# A nanobody on a stress-response A/B barrel

Let's begin with the surface our nanobody covers. It belongs to a stress-response A/B barrel domain-containing protein from Betaproteobacteria, and it lies where helices meet strands. Nonpolar and aromatic side chains line the middle, with acidic ones along the edges.

Here is the target: MITHVVLLKFKPGVSADSAAAREAHAAMCALPAKVPLIKAWKCGFNTTPDVSGWDYVLVSGFDSREALEAYFDHPDHLKVVALWEPISDLAFGDLDG

And here is the starting nanobody: QVQLQESGGGLVQAGGSLRLSCVASGRSIVGYEMVWFRQAPGKERKFVAAIWFWGTNYAESVKGRFTISRDNAKNTVHLQMNSLKPEDTAVYYCHSRKRYSGEEYWGKGTQVTVSS

Co-folded model of the target and the binder:
């Protein structure tokens, strides 16, 4: 099992309360229903923000590196990418387990 | 198969700017990690900058001076190089890879020469 972690930080001038941020969050949370490759999924706004300012967290699980890579190419994942890209900065990491 | 073609290299004075482009053909680069490497004469190829989706990373020596970007509609990656130094002189290579499967492609490179 591969755990895929994403951190997102809103760009300057983008509020978590904005229509764009709400739409992006809703689409992120809707992905498991559309992408059977997803085996675990938890996403939401950072409840313990600090001065580093990361705003949003995704923790996800996949059966293999092949499944994770197929998820990256999945059309529904790409639609969510298009919503987050203009409003955020991206960091990520993966681990086995 | 992906084919990569770099352009935008040339001769420039120190302190100047250049914009490199890497046009991909054969397949969309969406989902590929796109990387710029450079190789000075007689040296090993060194990492410059990478973009995966919209997440970027830079070599410390170019941070604040170089900006990587991608235009998925044009299947193109760019490297904006500002405040160029003679030490930036190298052949710049575009590289694409799948992050986990090891599938990868290389361009032929474009020469950048920075004169003092």
């Amino acid at each position: 099992m591969i755990t895929h972690v994403v951190l997102l930080k809103f760009k300057p001038g983008v509020s978590a309360d904005s229509a764009a941020a709400r739409e992006a969050h809703a689409a992120m949370c809707a992905l498991p229903a559309k992408v059977p490759l997803i085996k675990a999924w938890k996403c939401g706004f950072n409840t313990t923000p600090d001065v580093s300012g990361w705003d949003y967290v995704l923790v996800s699980g996949f059966d293999s590196r092949e499944a994770l890579e197929a998820y990256f190419d999945h059309p529904d994942h790409l639609k969510v990418v298009a919503l987050w890209e203009p409003i955020s900065d991206l960091a990520f990491g993966d681990l086995d387990g | 198969q992906v084919q990569l073609q770099e352009s935008g290299g040339g001769l420039v004075q120190a302190g100047g700017s250049l914009r490199l482009s890497c046009v991909a053909s054969g397949r969309s680069i969406v989902g590929y990690e796109m990387v710029w490497f450079r190789q000075a004469p007689g040296k090993e190829r060194k990492f410059v900058a990478a973009i995966w989706f919209w997440g970027t990373n830079y070599a410390e020596s170019v941070k604040g001076r170089f900006t990587i970007s991608r235009d998925n509609a044009k299947n193109t990656v760019h490297l904006q190089m500002n405040s160029l130094k003679p030490e930036d002189t190298a052949v710049y290579y575009c590289h694409s890879r799948k992050r986990y499967s090891g599938e990868e492609y290389w361009g032929k490179g474009t020469q950048v020469t920075v004169s003092s």

Numbering runs sequentially along each chain, with no antibody scheme. Nothing here is measured: the structures are computed, and each binding change reflects how a prediction model rates the interface. We compare each mutant with the best design so far, which I'll call the template.

## The edges of the site

So here's the deal with V30A: it is predicted to bind the target about the same. Binder V30, in CDR1, rests against target L78, and alanine still reaches that leucine. The extra methyl groups of valine apparently add little, and we keep the template.

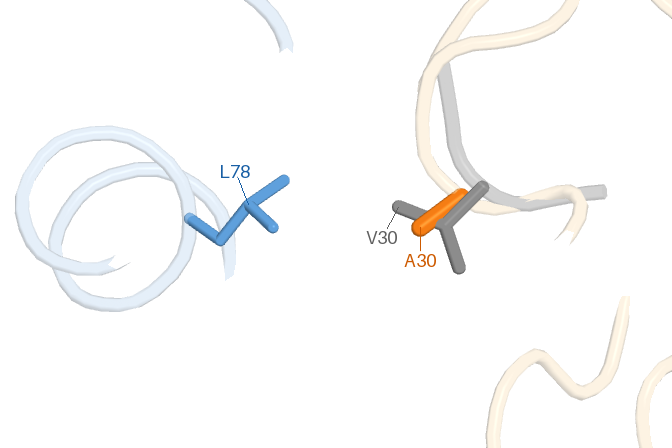
V30A beside target L78, with the old side chain in gray, the new one in orange and target residues in blue. Only one of the repeated predictions is pictured each time, with dashes for its possible hydrogen bonds; the discussion ignores those that don't recur across predictions.

If we introduce G55D, the model shows steady binding. This CDR2 glycine only grazes target L90, whereas aspartate lies against both L90 and F92. Perhaps the added contact is offset by the cost of putting a charge beside nonpolar groups. Glycine stays for now.

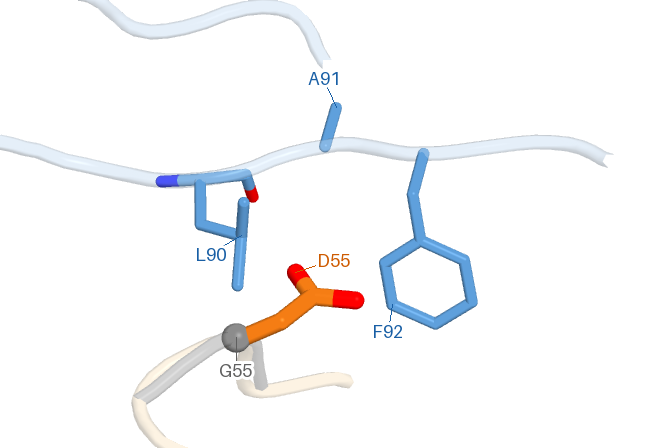
G55D with target L90, A91 and F92.

If K98H is made, the binder is expected to bind far worse. In CDR3, K98 leans on target E69 and forms a salt bridge with D73. The model cannot place the histidine mutant reliably, so we have no new contacts to explain the drop. We keep lysine.

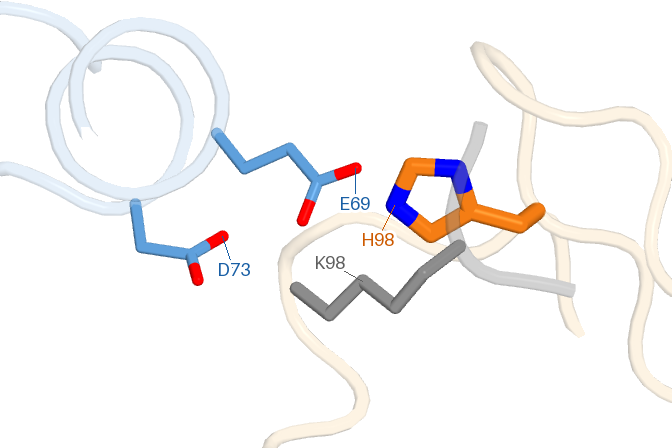
K98H with target E69 and D73.

Here's the deal with S101Y: it is predicted to bind far worse. Binder S101, also in CDR3, hydrogen-bonds to target E69 through both its backbone and its side chain. The mutant has no trustworthy pose, but I suspect tyrosine is too bulky for a spot so close to the helix. Serine remains.

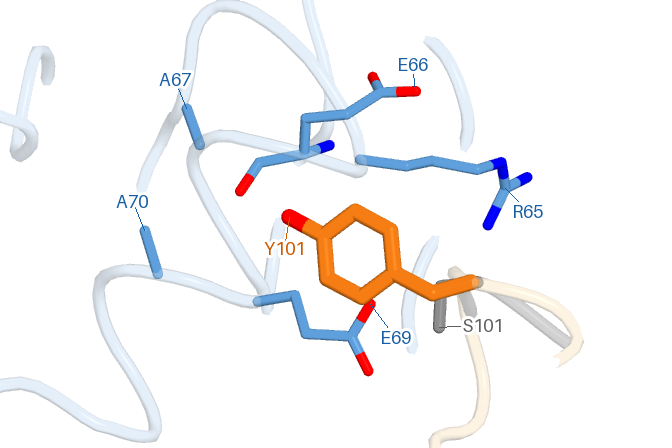
S101Y, laid onto the template's pose, with target R65, E66, A67, E69 and A70.

## CDR2 and the nonpolar patch

Introduce F53Y, and we see looser predicted binding. The ring of binder F53 nestles among target F72, H77, L78 and V81. Tyrosine adds only a hydroxyl, yet the placement of the binder becomes uncertain. A polar tip may be unwelcome in these largely greasy surroundings, and we keep phenylalanine.

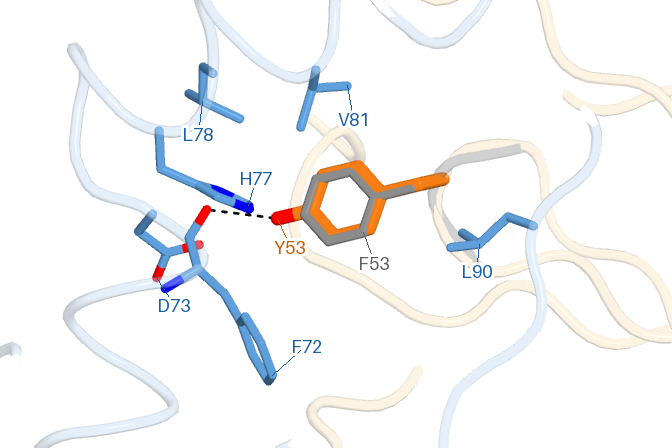
F53Y with target F72, D73, H77, L78, V81 and L90.

If W54V is made, the binder should bind far worse, according to the model. Binder W54 touches target L8, V81, W84, E85, D89 and L90, and hydrogen-bonds to the backbone and side chain of S88. The mutant gives no dependable pose. Valine presumably cannot fill that pocket, and its side chain has no hydrogen-bond donor. Tryptophan stays.

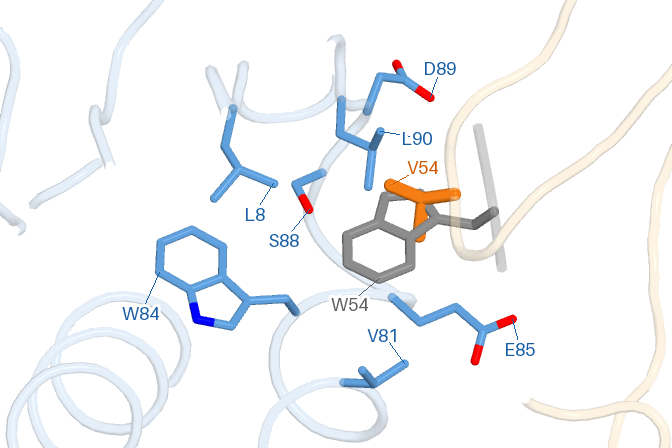
W54V with target L8, V81, W84, E85, S88, D89 and L90.

Now the deal with G55L: it is predicted to bind better. Where glycine barely reached target L90, leucine settles against L90 and F92, although binder W54 loses its contact with target D89. Remember that aspartate touched the same residues without a gain, which suggests that the contact pays when it is nonpolar. This mutant becomes our template.

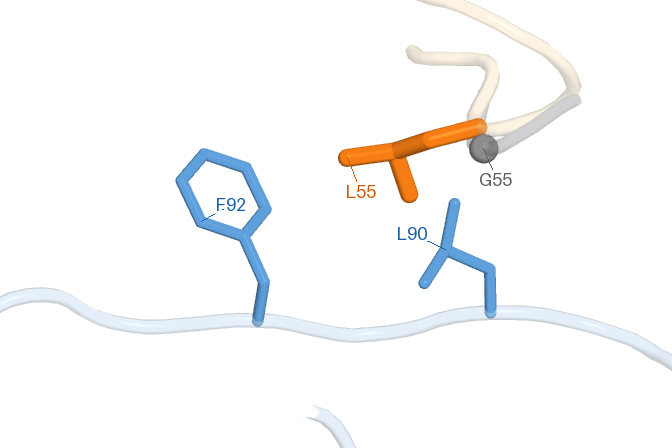
G55L with target L90 and F92.

## CDR3 and CDR1 along the helices

If we introduce K98R, we see steady binding in the prediction. Arginine does what lysine does, lying against target E69 and pairing with D73. One long, positive side chain seems as good as the other, so the template stands.

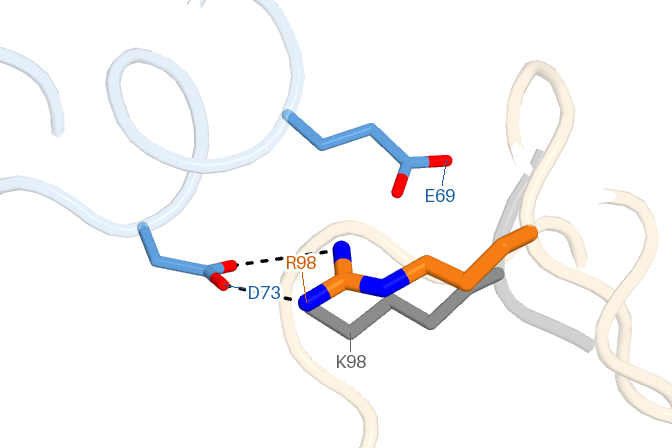
K98R with target E69 and D73.

If V30A is made again, now with binder L55 present, the nanobody is expected to bind equally well. Alanine once more keeps valine's contact with target L78. We carry on with valine.

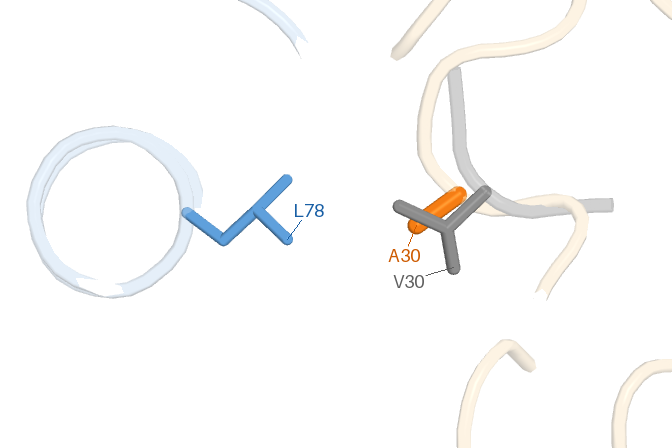
V30A with target L78.

The story with Y100N is that it binds worse in the model. Binder Y100 spans target R65, L68, E69, F72 and D94, with a hydrogen bond to D94 and a backbone one to E69. Asparagine keeps R65, E69 and the backbone bond, and adds its own hydrogen bond to E69, but lets go of L68, F72 and D94.

Nearby, binder K98 gains a salt bridge to target E69, while binder S101 loses its hydrogen bonds there. The new polar contacts apparently cannot make up for the ring and the lost bonds, so we keep tyrosine.

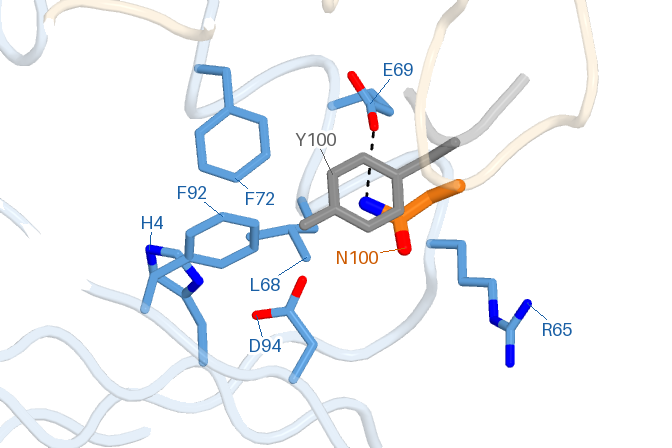
Y100N with target H4, R65, L68, E69, F72, F92 and D94.

If we introduce K98Y, computed binding holds steady. The salt bridge to target D73 disappears, and tyrosine only brushes E69. Other contacts shift too: binder V30 picks up target D73, and binder W52 picks up H4 and L90. Meanwhile, binder Y100 leaves target F72, and both Y100 and S101 lose their backbone bonds to E69.

These gains and losses may cancel. The salt bridge looks dispensable, so its loss alone would not explain the histidine result. The template is unchanged.

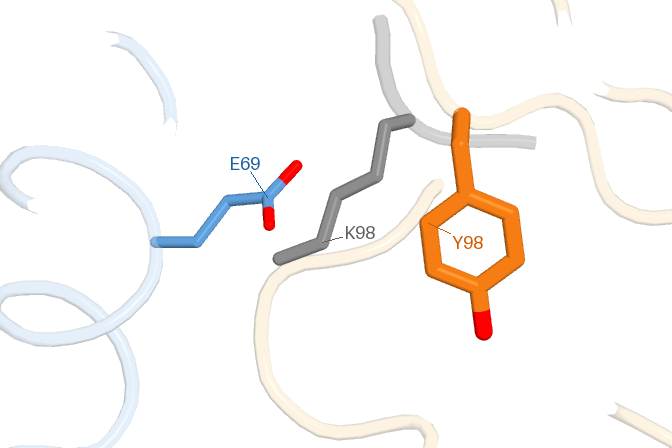
K98Y near target E69, with the old binder laid onto the new pose.

## The pocket beside target W84

If W54H is made, the binder is predicted to bind worse. Histidine keeps tryptophan's contacts with target W84, E85 and L90 and its bond to the S88 backbone. It even adds contact with D89 and a bond to the S88 side chain. But it no longer reaches L8 or V81, which suggests that filling the nonpolar part of the pocket matters more. We keep tryptophan.

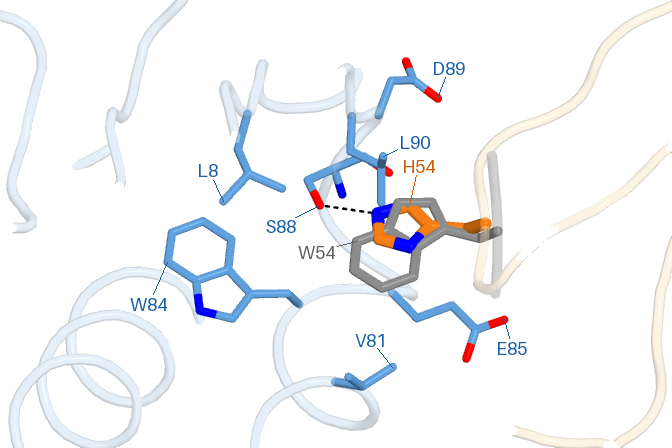
W54H with target L8, V81, W84, E85, S88, D89 and L90.

Here's the deal with W54R: it is expected to bind far worse. Arginine is long and can donate hydrogen bonds, but the model finds no convincing pose for this mutant. A flexible, charged side chain is probably a poor substitute for a broad ring against target L8, V81 and L90. The template stands.

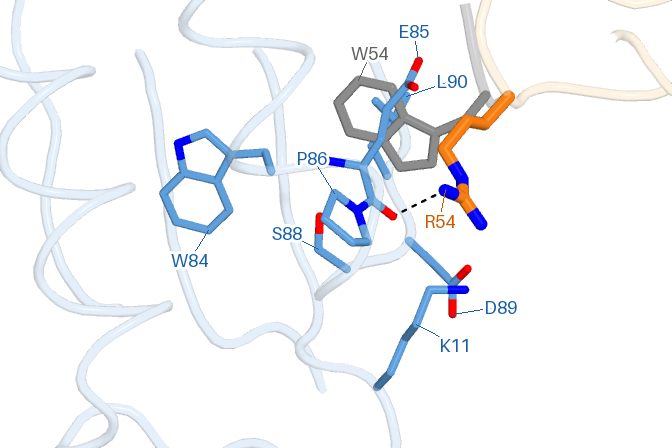
W54R with target K11, W84, E85, P86, S88, D89 and L90.

## Around target E69 and F72

If we introduce R99I, we see tighter predicted binding. At this CDR3 position, both arginine and isoleucine touch target F92 and make a backbone hydrogen bond to E69, so the contacts alone don't explain the gain. A compact, nonpolar side chain may simply suit the phenylalanine better. We carry this replacement forward alongside G55L.

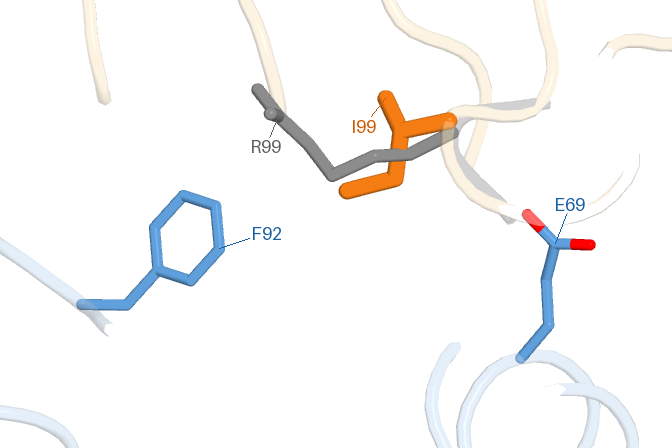
R99I with target E69 and F92.

Make F53N, and the binder binds far worse in the model. In this template, binder F53 sits against target F72, H77 and V81, and with asparagine the pose becomes unreliable. Tyrosine added polarity; asparagine adds polarity and also removes the ring. Both results point to a need for nonpolar bulk, and phenylalanine stays.

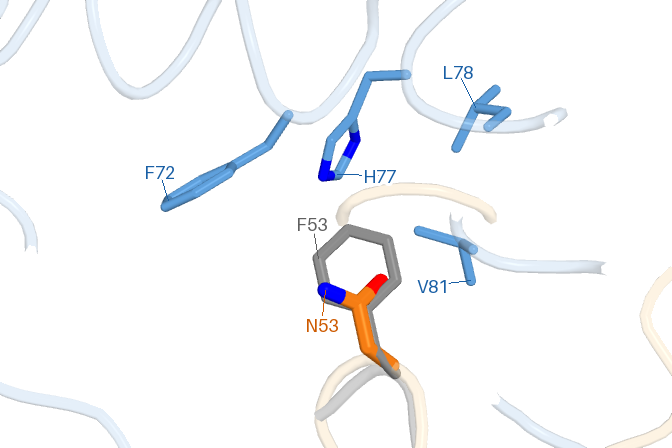
F53N with target F72, H77, L78 and V81.

So here's the deal with G31S: it is predicted to bind better. This CDR1 glycine makes only glancing contact with target D73. Serine hydrogen-bonds to that aspartate and also rests against F72. A small hydroxyl-bearing side chain seems well matched to a spot where an acid adjoins a ring. This is our new template.

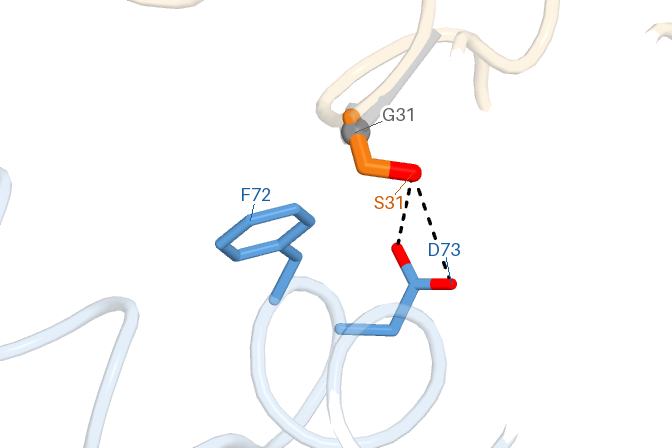
G31S with target F72 and D73.

If we introduce K98R on this template, we again see steady binding in the model. Arginine keeps the salt bridge to target D73 and adds one to E69, while binder S101 loses its side-chain bond to E69. That may be an even trade, and we stay with lysine.

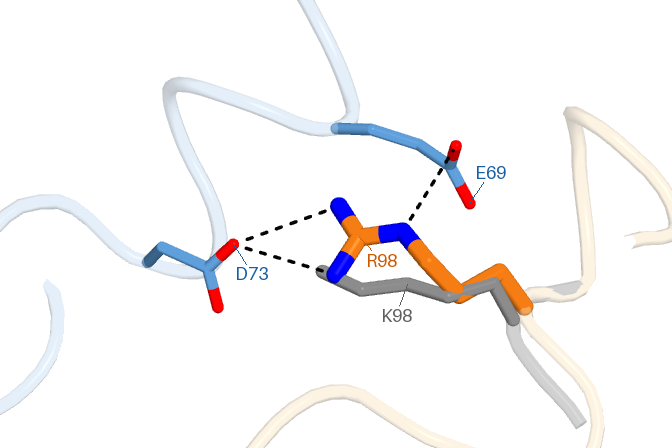
K98R with target E69 and D73.

## The interface as a whole

The best design carries G31S + G55L + R99I. It is predicted to bind far better than the starting nanobody, though the model is only moderately confident of its interface.

Here is its sequence: QVQLQESGGGLVQAGGSLRLSCVASGRSIVSYEMVWFRQAPGKERKFVAAIWFWLTNYAESVKGRFTISRDNAKNTVHLQMNSLKPEDTAVYYCHSRKIYSGEEYWGKGTQVTVSS

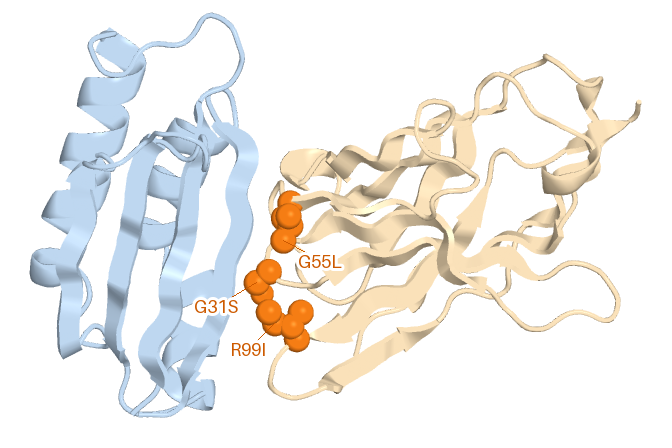
The final complex, with the target in pale blue, the binder in pale orange and the side chains that differ from the start as orange spheres.

So what does this target want from a binder? The predictions favor an aromatic core: F53 against target F72, H77 and V81, W54 in the pocket running from target L8 to S88, and Y100 reaching from the target helix to D94. Beside that core, they favor nonpolar side chains, leucine at binder position 55 and isoleucine at 99, on the strand surface around target L90 and F92.

Along the acidic helix, they favor small hydrogen-bonding residues, with binder S31 meeting target D73 and binder S101 meeting E69. There is more freedom at binder position 30, which takes valine or alanine, and at 98, which takes lysine, arginine or tyosine.

The predictions argue against histidine at binder position 98, a bulky ring at 101, and making the core aromatics smaller or more polar. In these models, an extra hydrogen bond does not make up for lost nonpolar packing in the core.